The helical site on this dynein light chain from chickpea (Cicer arietinum) mixes acidic and basic side chains with aromatic and aliphatic ones. An antibody Fv had to cover the nonpolar patches while finding partners for the charges beside them. All structures and outcomes here came from computational prediction, and no binding was measured.

Target sequence: MTKTKRKKNASEDPTENPISMSPPPPSSPQRPSDPPKKIIIINADMGRDMQWEAFDISVTVFEHFSEDRTIAEEIKSEFDRIYGPTWHCIVGRNFGSFVTHKPNHFVYFYLERKAVLLFKYG

Starting Fv: VH: QVQLKQSGPGLVQPSQSLSITCTVSGFSLSSYYIHWVRQSPGKGLEWLGVIGAYGLTEYNTPFTSRLSINKDNSKSQVFFKMNSLQSNDTAIYYCARDGDSPGEGLAYWGQGTLVTVSA VL: DILLTQSPVILSVSPGERVSFSCRASQSIDNSLHWYQQRTNGSPRLLIKYATTLQSGIPSRFSGSGSGTDFTLSINSVESEDIADYYCQQTFDRPYTFGAGTKLELK

In silico complex, binder last:
């Protein structure tokens, strides 16, 4: 039986409640570091490996696409494929949110300067 | 059938670097993570890091300054490089894959690469 | 880092006996605990995932139990092929960590 959980993901500044994730380290200690991909977790109800999957997908999707709707669609589609439907994804800046989600299936994070809201419901 | 094959054993001088290639078959690197684990008499089994299906890496804290993991999906190869080796880096190094989902245990392992760092 | 403490260091048993391996975590890891067998000169072999789930191809004499901080691997009737080192591993958080192992030997 799946529990439904509501989370308030108002348009908070990502620096107010940072949950820091380690960025990928540089590929070599002799180089100046490659620019790190900065991920700041704002709120999560999700296992650590599933969160990391969201980050792995998102870093690549952000590199290939610039339109927020396309980014959200790609991330949602991959999570539907890996973890089963139905996932929802919202990407953008300066938005408020309040959603209901399945327990252990919610993450809200910043990648660079854009928010990614990803959760399962339905 | 899933297989992970590692490049052969190595003798490494102190302060030099270690390179191991893990060649995979029976699955796509674009769909699975590859982890690296070493085994030494002093510290036993030790998780070193991971490269994700889309290329994100994470390294265990003691290794962040000297470890890099890269891959080439089209060649089905994962490349492990560690710099500045010392004698306590003598170990068997493994590449390994999760089962069907991340975090459910390392179901498939390479044969291991014995790396000896001379005194 | 999450510490996994395995006990005892060595188990000496006769063939056909039941044996149990203990793994204790330094914090709750829910059921994110996995068990491996490693024979001499072999790579680790996954036996049990998520504390209780038998990996495909593993004989049914192996079983796992526990959650939270205390976990047990059991072999209900030890066979000579079971001579190996046994390790627990957690995937609750990064870095993944392993126990120091328990050696199983037959008398």
């Amino acid at each position: 039986m799946t529990k439904t959980k509501r989370k308030k993901n108002a348009s908070e500044d990502p620096t107010e409640n940072p949950i820091s994730m380690s960025p990928p380290p540089p590929s070599s200690p002799q180089r100046p570091s490659d620019p790190p991909k900065k991920i700041i977790i704002i709120n999560a109800d999700m296992g650590r490996d599933m969160q990391w999957e969201a980050f792995d997908i998102s870093v690549t999707v952000f590199e290939h696409f610039s339109e927020d709707r396309t980014i959200a669609e790609e991330i949602k589609s991959e999570f539907d494929r890996i973890y089963g439907p139905t996932w929802h994804c919202i990407v953008g800046r300066n938005f408020g949110s309040f959603v209901t989600h399945k327990p252990n299936h919610f993450v809200y994070f910043y990648l660079e300067r854009k928010a990614v809201l990803l959760f399962k419901y339905g | 059938q899933v297989q992970l094959k590692q490049s052969g054993p190595g003798l490494v001088q102190p302060s030099q670097s270690l390179s191991i290639t893990c060649t995979v078959s029976g699955f796509s690197l674009s769909s699975y993570y590859i982890h690296w684990v070493r085994q030494s008499p002093g510290k036993g089994l030790e998780w070193l890091g991971v490269i994700g299906a889309y290329g994100l890496t994470e390294y265990n804290t003691p290794f962040t300054s000297r470890l890099s993991i890269n891959k080439d999906n089209s060649k089905s190869q994962v490349f492990f490089k560690m710099n500045s080796l010392q004698s306590n880096d003598t170990a068997i190094y493994y590449c390994a894959r999760d089962g069907d989902s991340p975090g459910e245990g390392l179901a498939y392992w390479g044969q291991g690469t014995l790396v000896t760092v001379s005194a | 880092d999450i510490l996994l403490t395995q006990s005892p260091v060595i188990l000496s048993v006769s063939p056909g006996e039941r044996v149990s391996f203990s793994c204790r975590a330094s914090q709750s890891i829910d059921n994110s605990l996995h068990w491996y067998q490693q024979r001499t000169n072999g790579s680790p072999r996954l036996l049990i995932k998520y504390a209780t789930t038998l990996q495909s191809g593993i004989p049914s004499r192996f079983s796992g139990s526990g959650s939270g901080t205390d976990f047990t691997l059991s072999i209900n009737s030890v066979e000579s092929e079971d001579i190996a080192d046994y390790y627990c591993q957690q995937t609750f958080d990064r870095p993944y960590t392993f126990g120091a192992g328990t050696k199983l030997e037959l008398k």

Numbering is sequential along each chain. Binder residues carry VH or VL, and the rest belong to the target.

At the start, CDR-H2 lay against target W52 and D56, with VH Y54 reaching I57, T60 and E78. VH Y33 touched W52 and E53, while CDR-L3 met R48 and D49. Each trial was compared with the working design, the best up to that point.

Trial 1, VH Y54S+L56E, was predicted to bind far worse. VH Y54 had packed against target D56, I57, T60 and E78 and hydrogen-bonded to E78, while VH L56 had covered P24, W52, F55 and D56. The variant could not be placed reliably. Losing a ring and putting an acid beside D56 were both plausible costs, but were not tested separately.

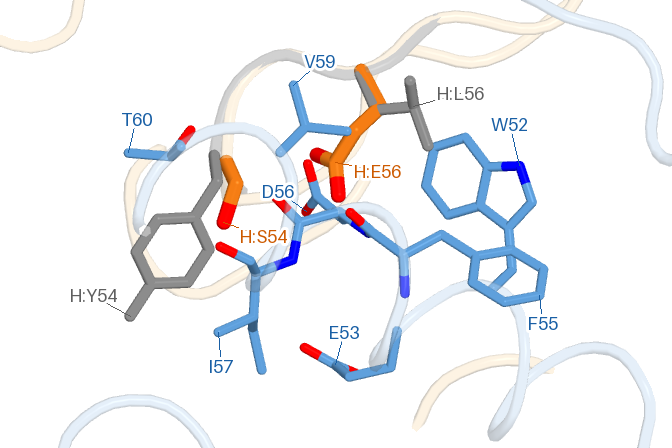
VH Y54S+L56E on the earlier pose near target W52, F55, D56 and T60, with old side chains gray, new ones orange and target residues blue. Throughout, dashed lines are the polar contacts of just the one model drawn; the text follows the consensus of the predictions, so the two can differ.

Trial 2, VH S31R, ranked about level. The serine had no consistent partner, whereas the arginine lay against target R81, bringing two positive charges together. The pose shifted and VH P102 left D49, so gains and losses may have cancelled. The starting design was kept.

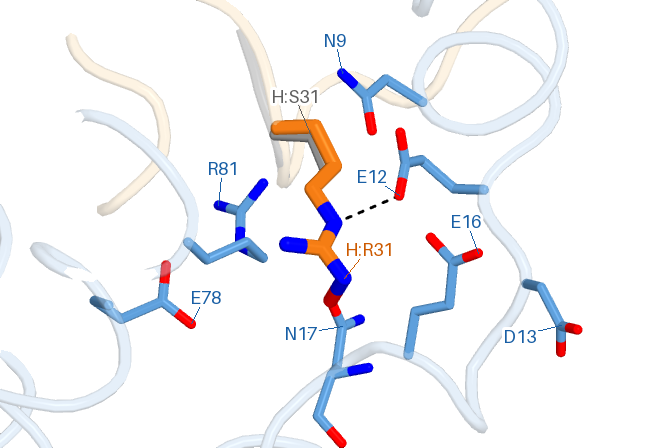
VH S31R near target E78 and R81, with the old binder overlaid on the new pose.

Trial 3, VH S31R+VL T91N, gave a better predicted binder and became the working design. The arginine again met target R81, and VH P102 again left D49. VL T91 had only grazed D49, but asparagine hydrogen-bonded to it, an amide being a good donor for a carboxylate. Since the arginine alone had been neutral, the gain probably came from the asparagine, alone or in combination with it.

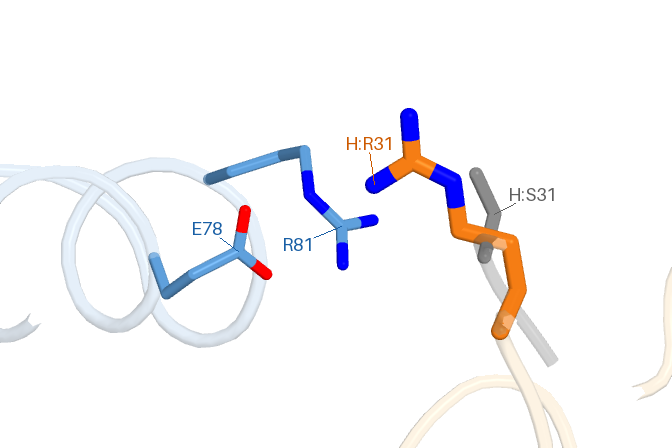
VH S31R beside target E78 and R81.

In trial 4, VL F92E+Y96H was expected to reduce affinity sharply. VL position 92 only brushed target R48 with either residue. VL Y96, however, had both packed on D49 and hydrogen-bonded to it, while the shorter histidine hardly reached it in a shifted pose. That loss was the likelier cause.

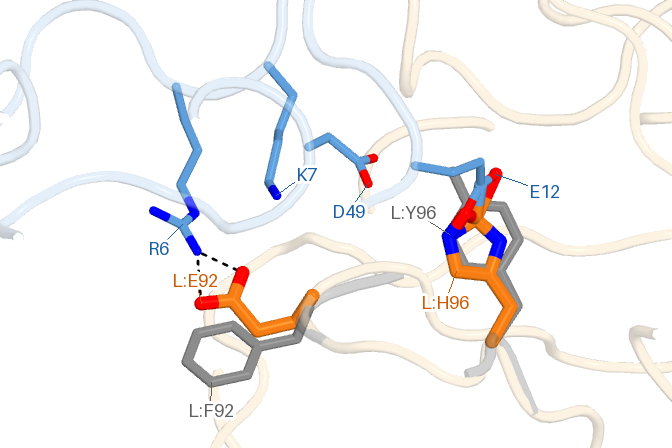
VL F92E+Y96H with target R6, K7, E12 and D49, the old binder overlaid on the new pose.

VH L56H+VL D93Q, in trial 5, ranked far worse and yielded no dependable pose. The leucine had rested against target M21, W52, F55 and D56, a largely nonpolar patch that may suit histidine poorly. Glutamine also removed the charge behind the salt bridge from VL D93 to R48. Either change could have contributed.

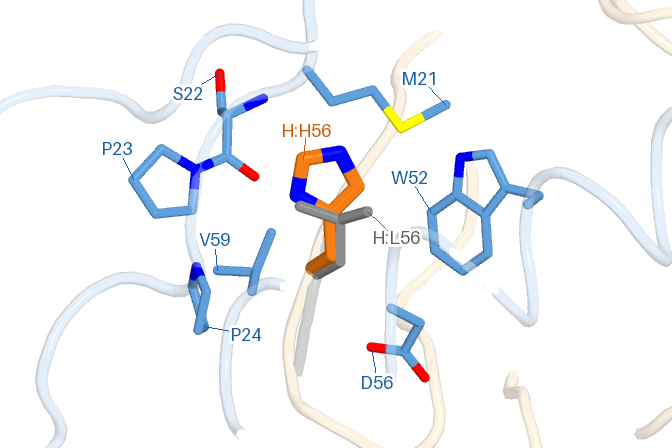
VH L56H on the earlier pose near target M21, W52 and D56.

Trial 6 made VH R31V, a poorer predicted binder. The contact with target R81 disappeared, and in a shifted pose the valine packed on R6 and formed a backbone hydrogen bond to it. Arginine's reach may have helped despite its charge, though serine's earlier parity with it argued against length alone.

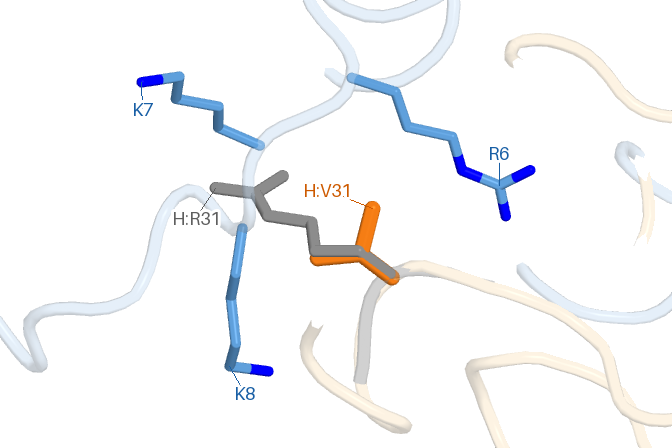
VH R31V near target R6, K7 and K8, with the old binder overlaid on the new pose.

With VL N91R in trial 7, predicted binding was worse. The hydrogen bond to target D49 became a salt bridge, but VH D98 also ended up near D49, acid against acid. That repulsion, or the difficulty of fitting a long side chain here, may have outweighed the new ion pair.

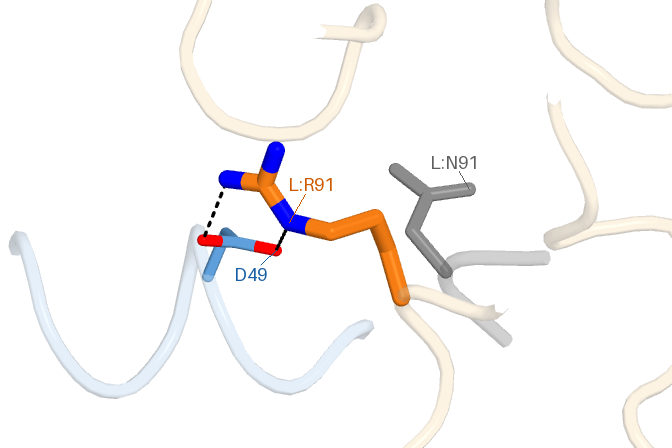
VL N91R beside target D49.

Trial 8, VH I51Y+G52R, was a far poorer predicted binder, with no trustworthy placement. Both original residues had skimmed target W52, and the glycine also D56. Two bulkier side chains probably crowded the interface or distorted CDR-H2, although their separate effects were unknown.

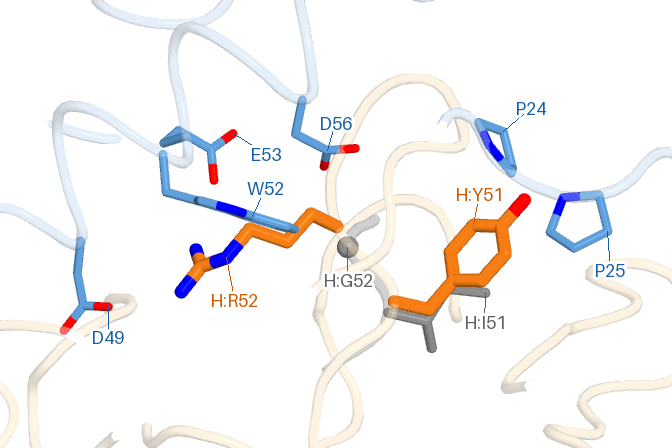
VH I51Y+G52R on the earlier pose near target W52, E53 and D56.

VL S32E left the ranking essentially unchanged in trial 9. Serine had made no lasting contact. Glutamate packed against target K5 in a shifted pose but also approached the like-charged D49, perhaps offsetting any benefit. It was not retained.

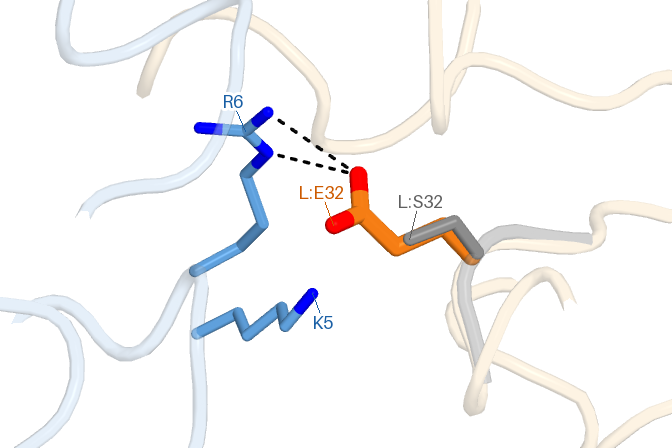
VL S32E near target K5 and R6, with the old binder overlaid on the new pose.

Trial 10, VH S101I+VL F92A, was expected to enhance affinity, and both changes entered the working design. VH S101 had scarcely touched target I82 and Y83, whereas isoleucine packed on Y83, a natural match of hydrocarbon and aromatic ring. VL position 92 remained marginal to R48. The contacts pointed to the isoleucine, but no trial isolated it.

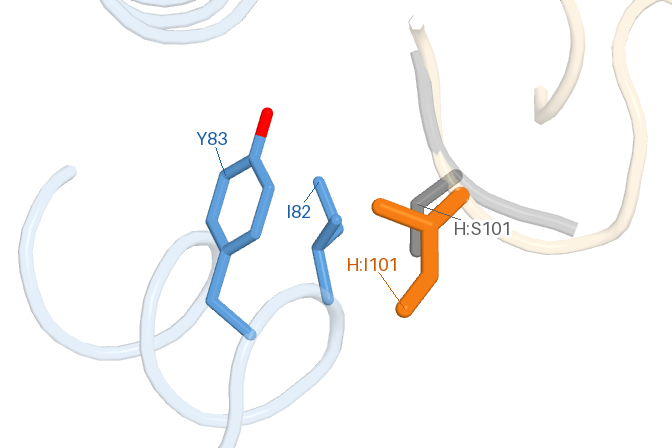
VH S101I beside target I82 and Y83.

Trial 11, VH Y33N, ranked better and was carried forward. Asparagine kept the hydrogen bond to target E53 while giving up the ring's packing on W52 and E53. VH P102 gained packing on E53 and I82, suggesting that the smaller residue let CDR-H3 settle closer. The improvement came even though VH D98 now neared the like-charged E53 and VH I51 lost contact with P25.

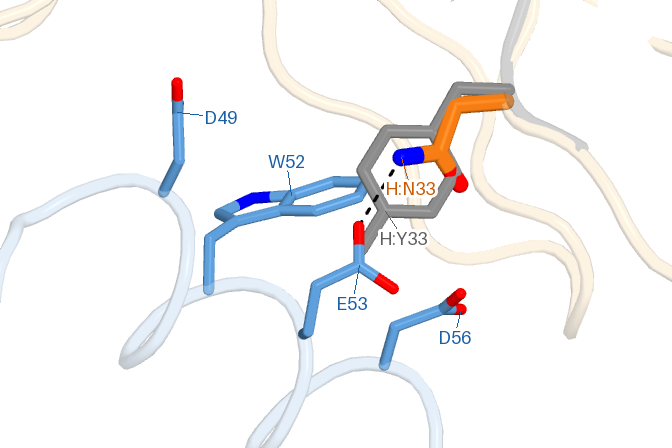
VH Y33N among target D49, W52, E53 and D56.

Predicted binding held steady with VL A92D in trial 12, and alanine stayed. Like alanine, aspartate merely brushed target R48, forming no salt bridge. This tolerance of an acid added to the suspicion that VL Y96H had caused the loss in trial 4.

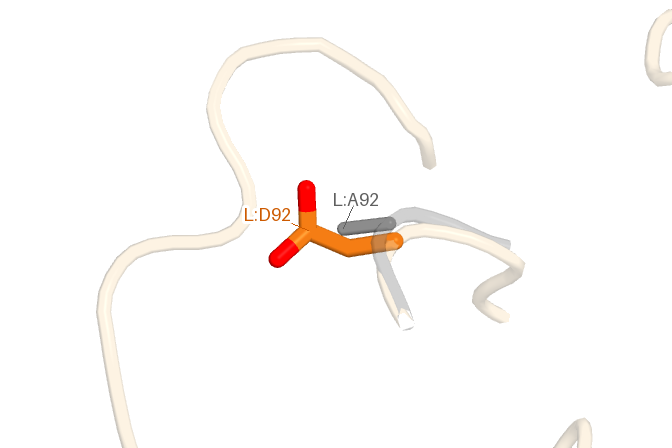
VL A92D, with no target residue close enough to be drawn.

Trial 13, VH T57K+VL D93N, ranked about the same and was not adopted. VH position 57 stayed on the fringe of target W52. The pose shifted, and the salt bridge from VL D93 to R48 became a hydrogen bond. A neutral partner for R48 therefore seemed adequate, casting more suspicion on VH L56H in trial 5.

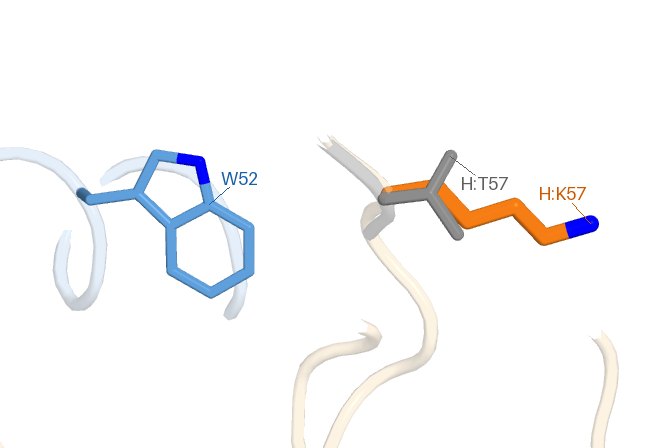
VH T57K near target W52.

In trial 14, VH R31Y+G55K was neither a better nor a poorer predicted binder, so the working design stood. VH R31, which by then formed a salt bridge with target E78 as well as packing on R81, gave way to a tyrosine that only grazed R6 and R81 in a shifted pose. VH K55 preserved the glycine's backbone hydrogen bond to D56. The contacts did not explain why losing the salt bridge carried no apparent cost.

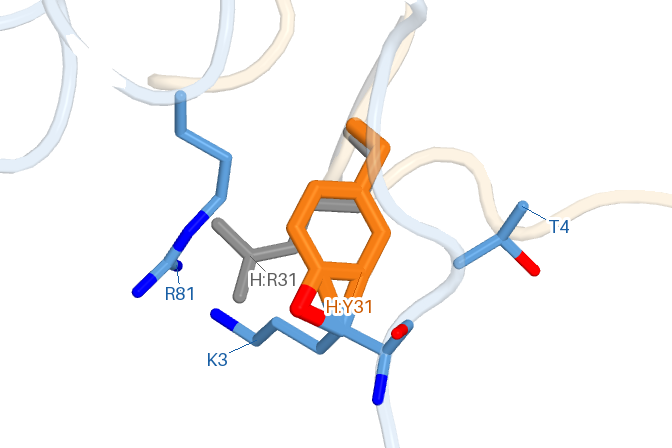
VH R31Y near target K3, T4 and R81, with the old binder overlaid on the new pose.

The best design came from trial 11 and combined VH S31R+Y33N+S101I with VL T91N+F92A. It was predicted to bind far better than the start, with a confidently modelled interface.

Final Fv: VH: QVQLKQSGPGLVQPSQSLSITCTVSGFSLSRYNIHWVRQSPGKGLEWLGVIGAYGLTEYNTPFTSRLSINKDNSKSQVFFKMNSLQSNDTAIYYCARDGDIPGEGLAYWGQGTLVTVSA VL: DILLTQSPVILSVSPGERVSFSCRASQSIDNSLHWYQQRTNGSPRLLIKYATTLQSGIPSRFSGSGSGTDFTLSINSVESEDIADYYCQQNADRPYTFGAGTKLELK

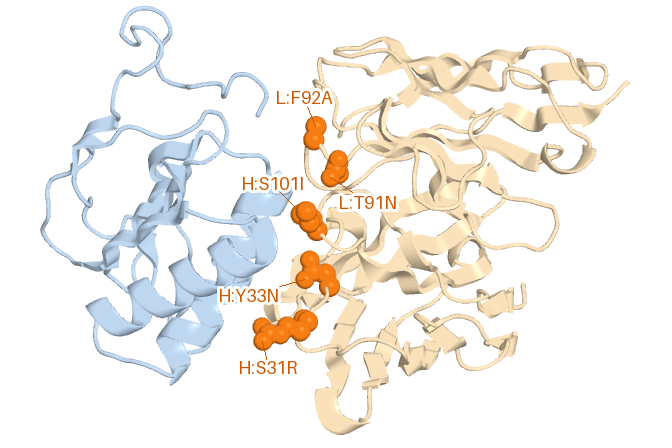
The whole final complex, with the target pale blue, the binder pale orange and side chains that differ from the start as orange spheres.

Overall, the predictions favored an intact CDR-H2, with backbone hydrogen bonds to target D56, tyrosine at VH 54 spanning I57, T60 and E78, and leucine at VH 56 over W52 and F55. VH V50, VH E58 and VL R94 also covered W52, though they were never varied. The target's acids were well served by compact neutral donors, asparagine at VH 33 for E53 and at VL 91 for D49, with VL Y96 and VL R94 also engaging D49. A hydrophobic CDR-H3 tip, VH I101 and VH P102, suited Y83 and I82. Target R48 accepted aspartate or asparagine at VL 93, and VL 92 appeared permissive.

The predictions disfavored valine at VH 31 and arginine at VL 91, despite the latter's salt bridge. The largest predicted losses all came from paired changes, and they argued against adding bulk at VH 51 and 52, making VH 56 polar, or replacing VH Y54 or VL Y96 with smaller residues.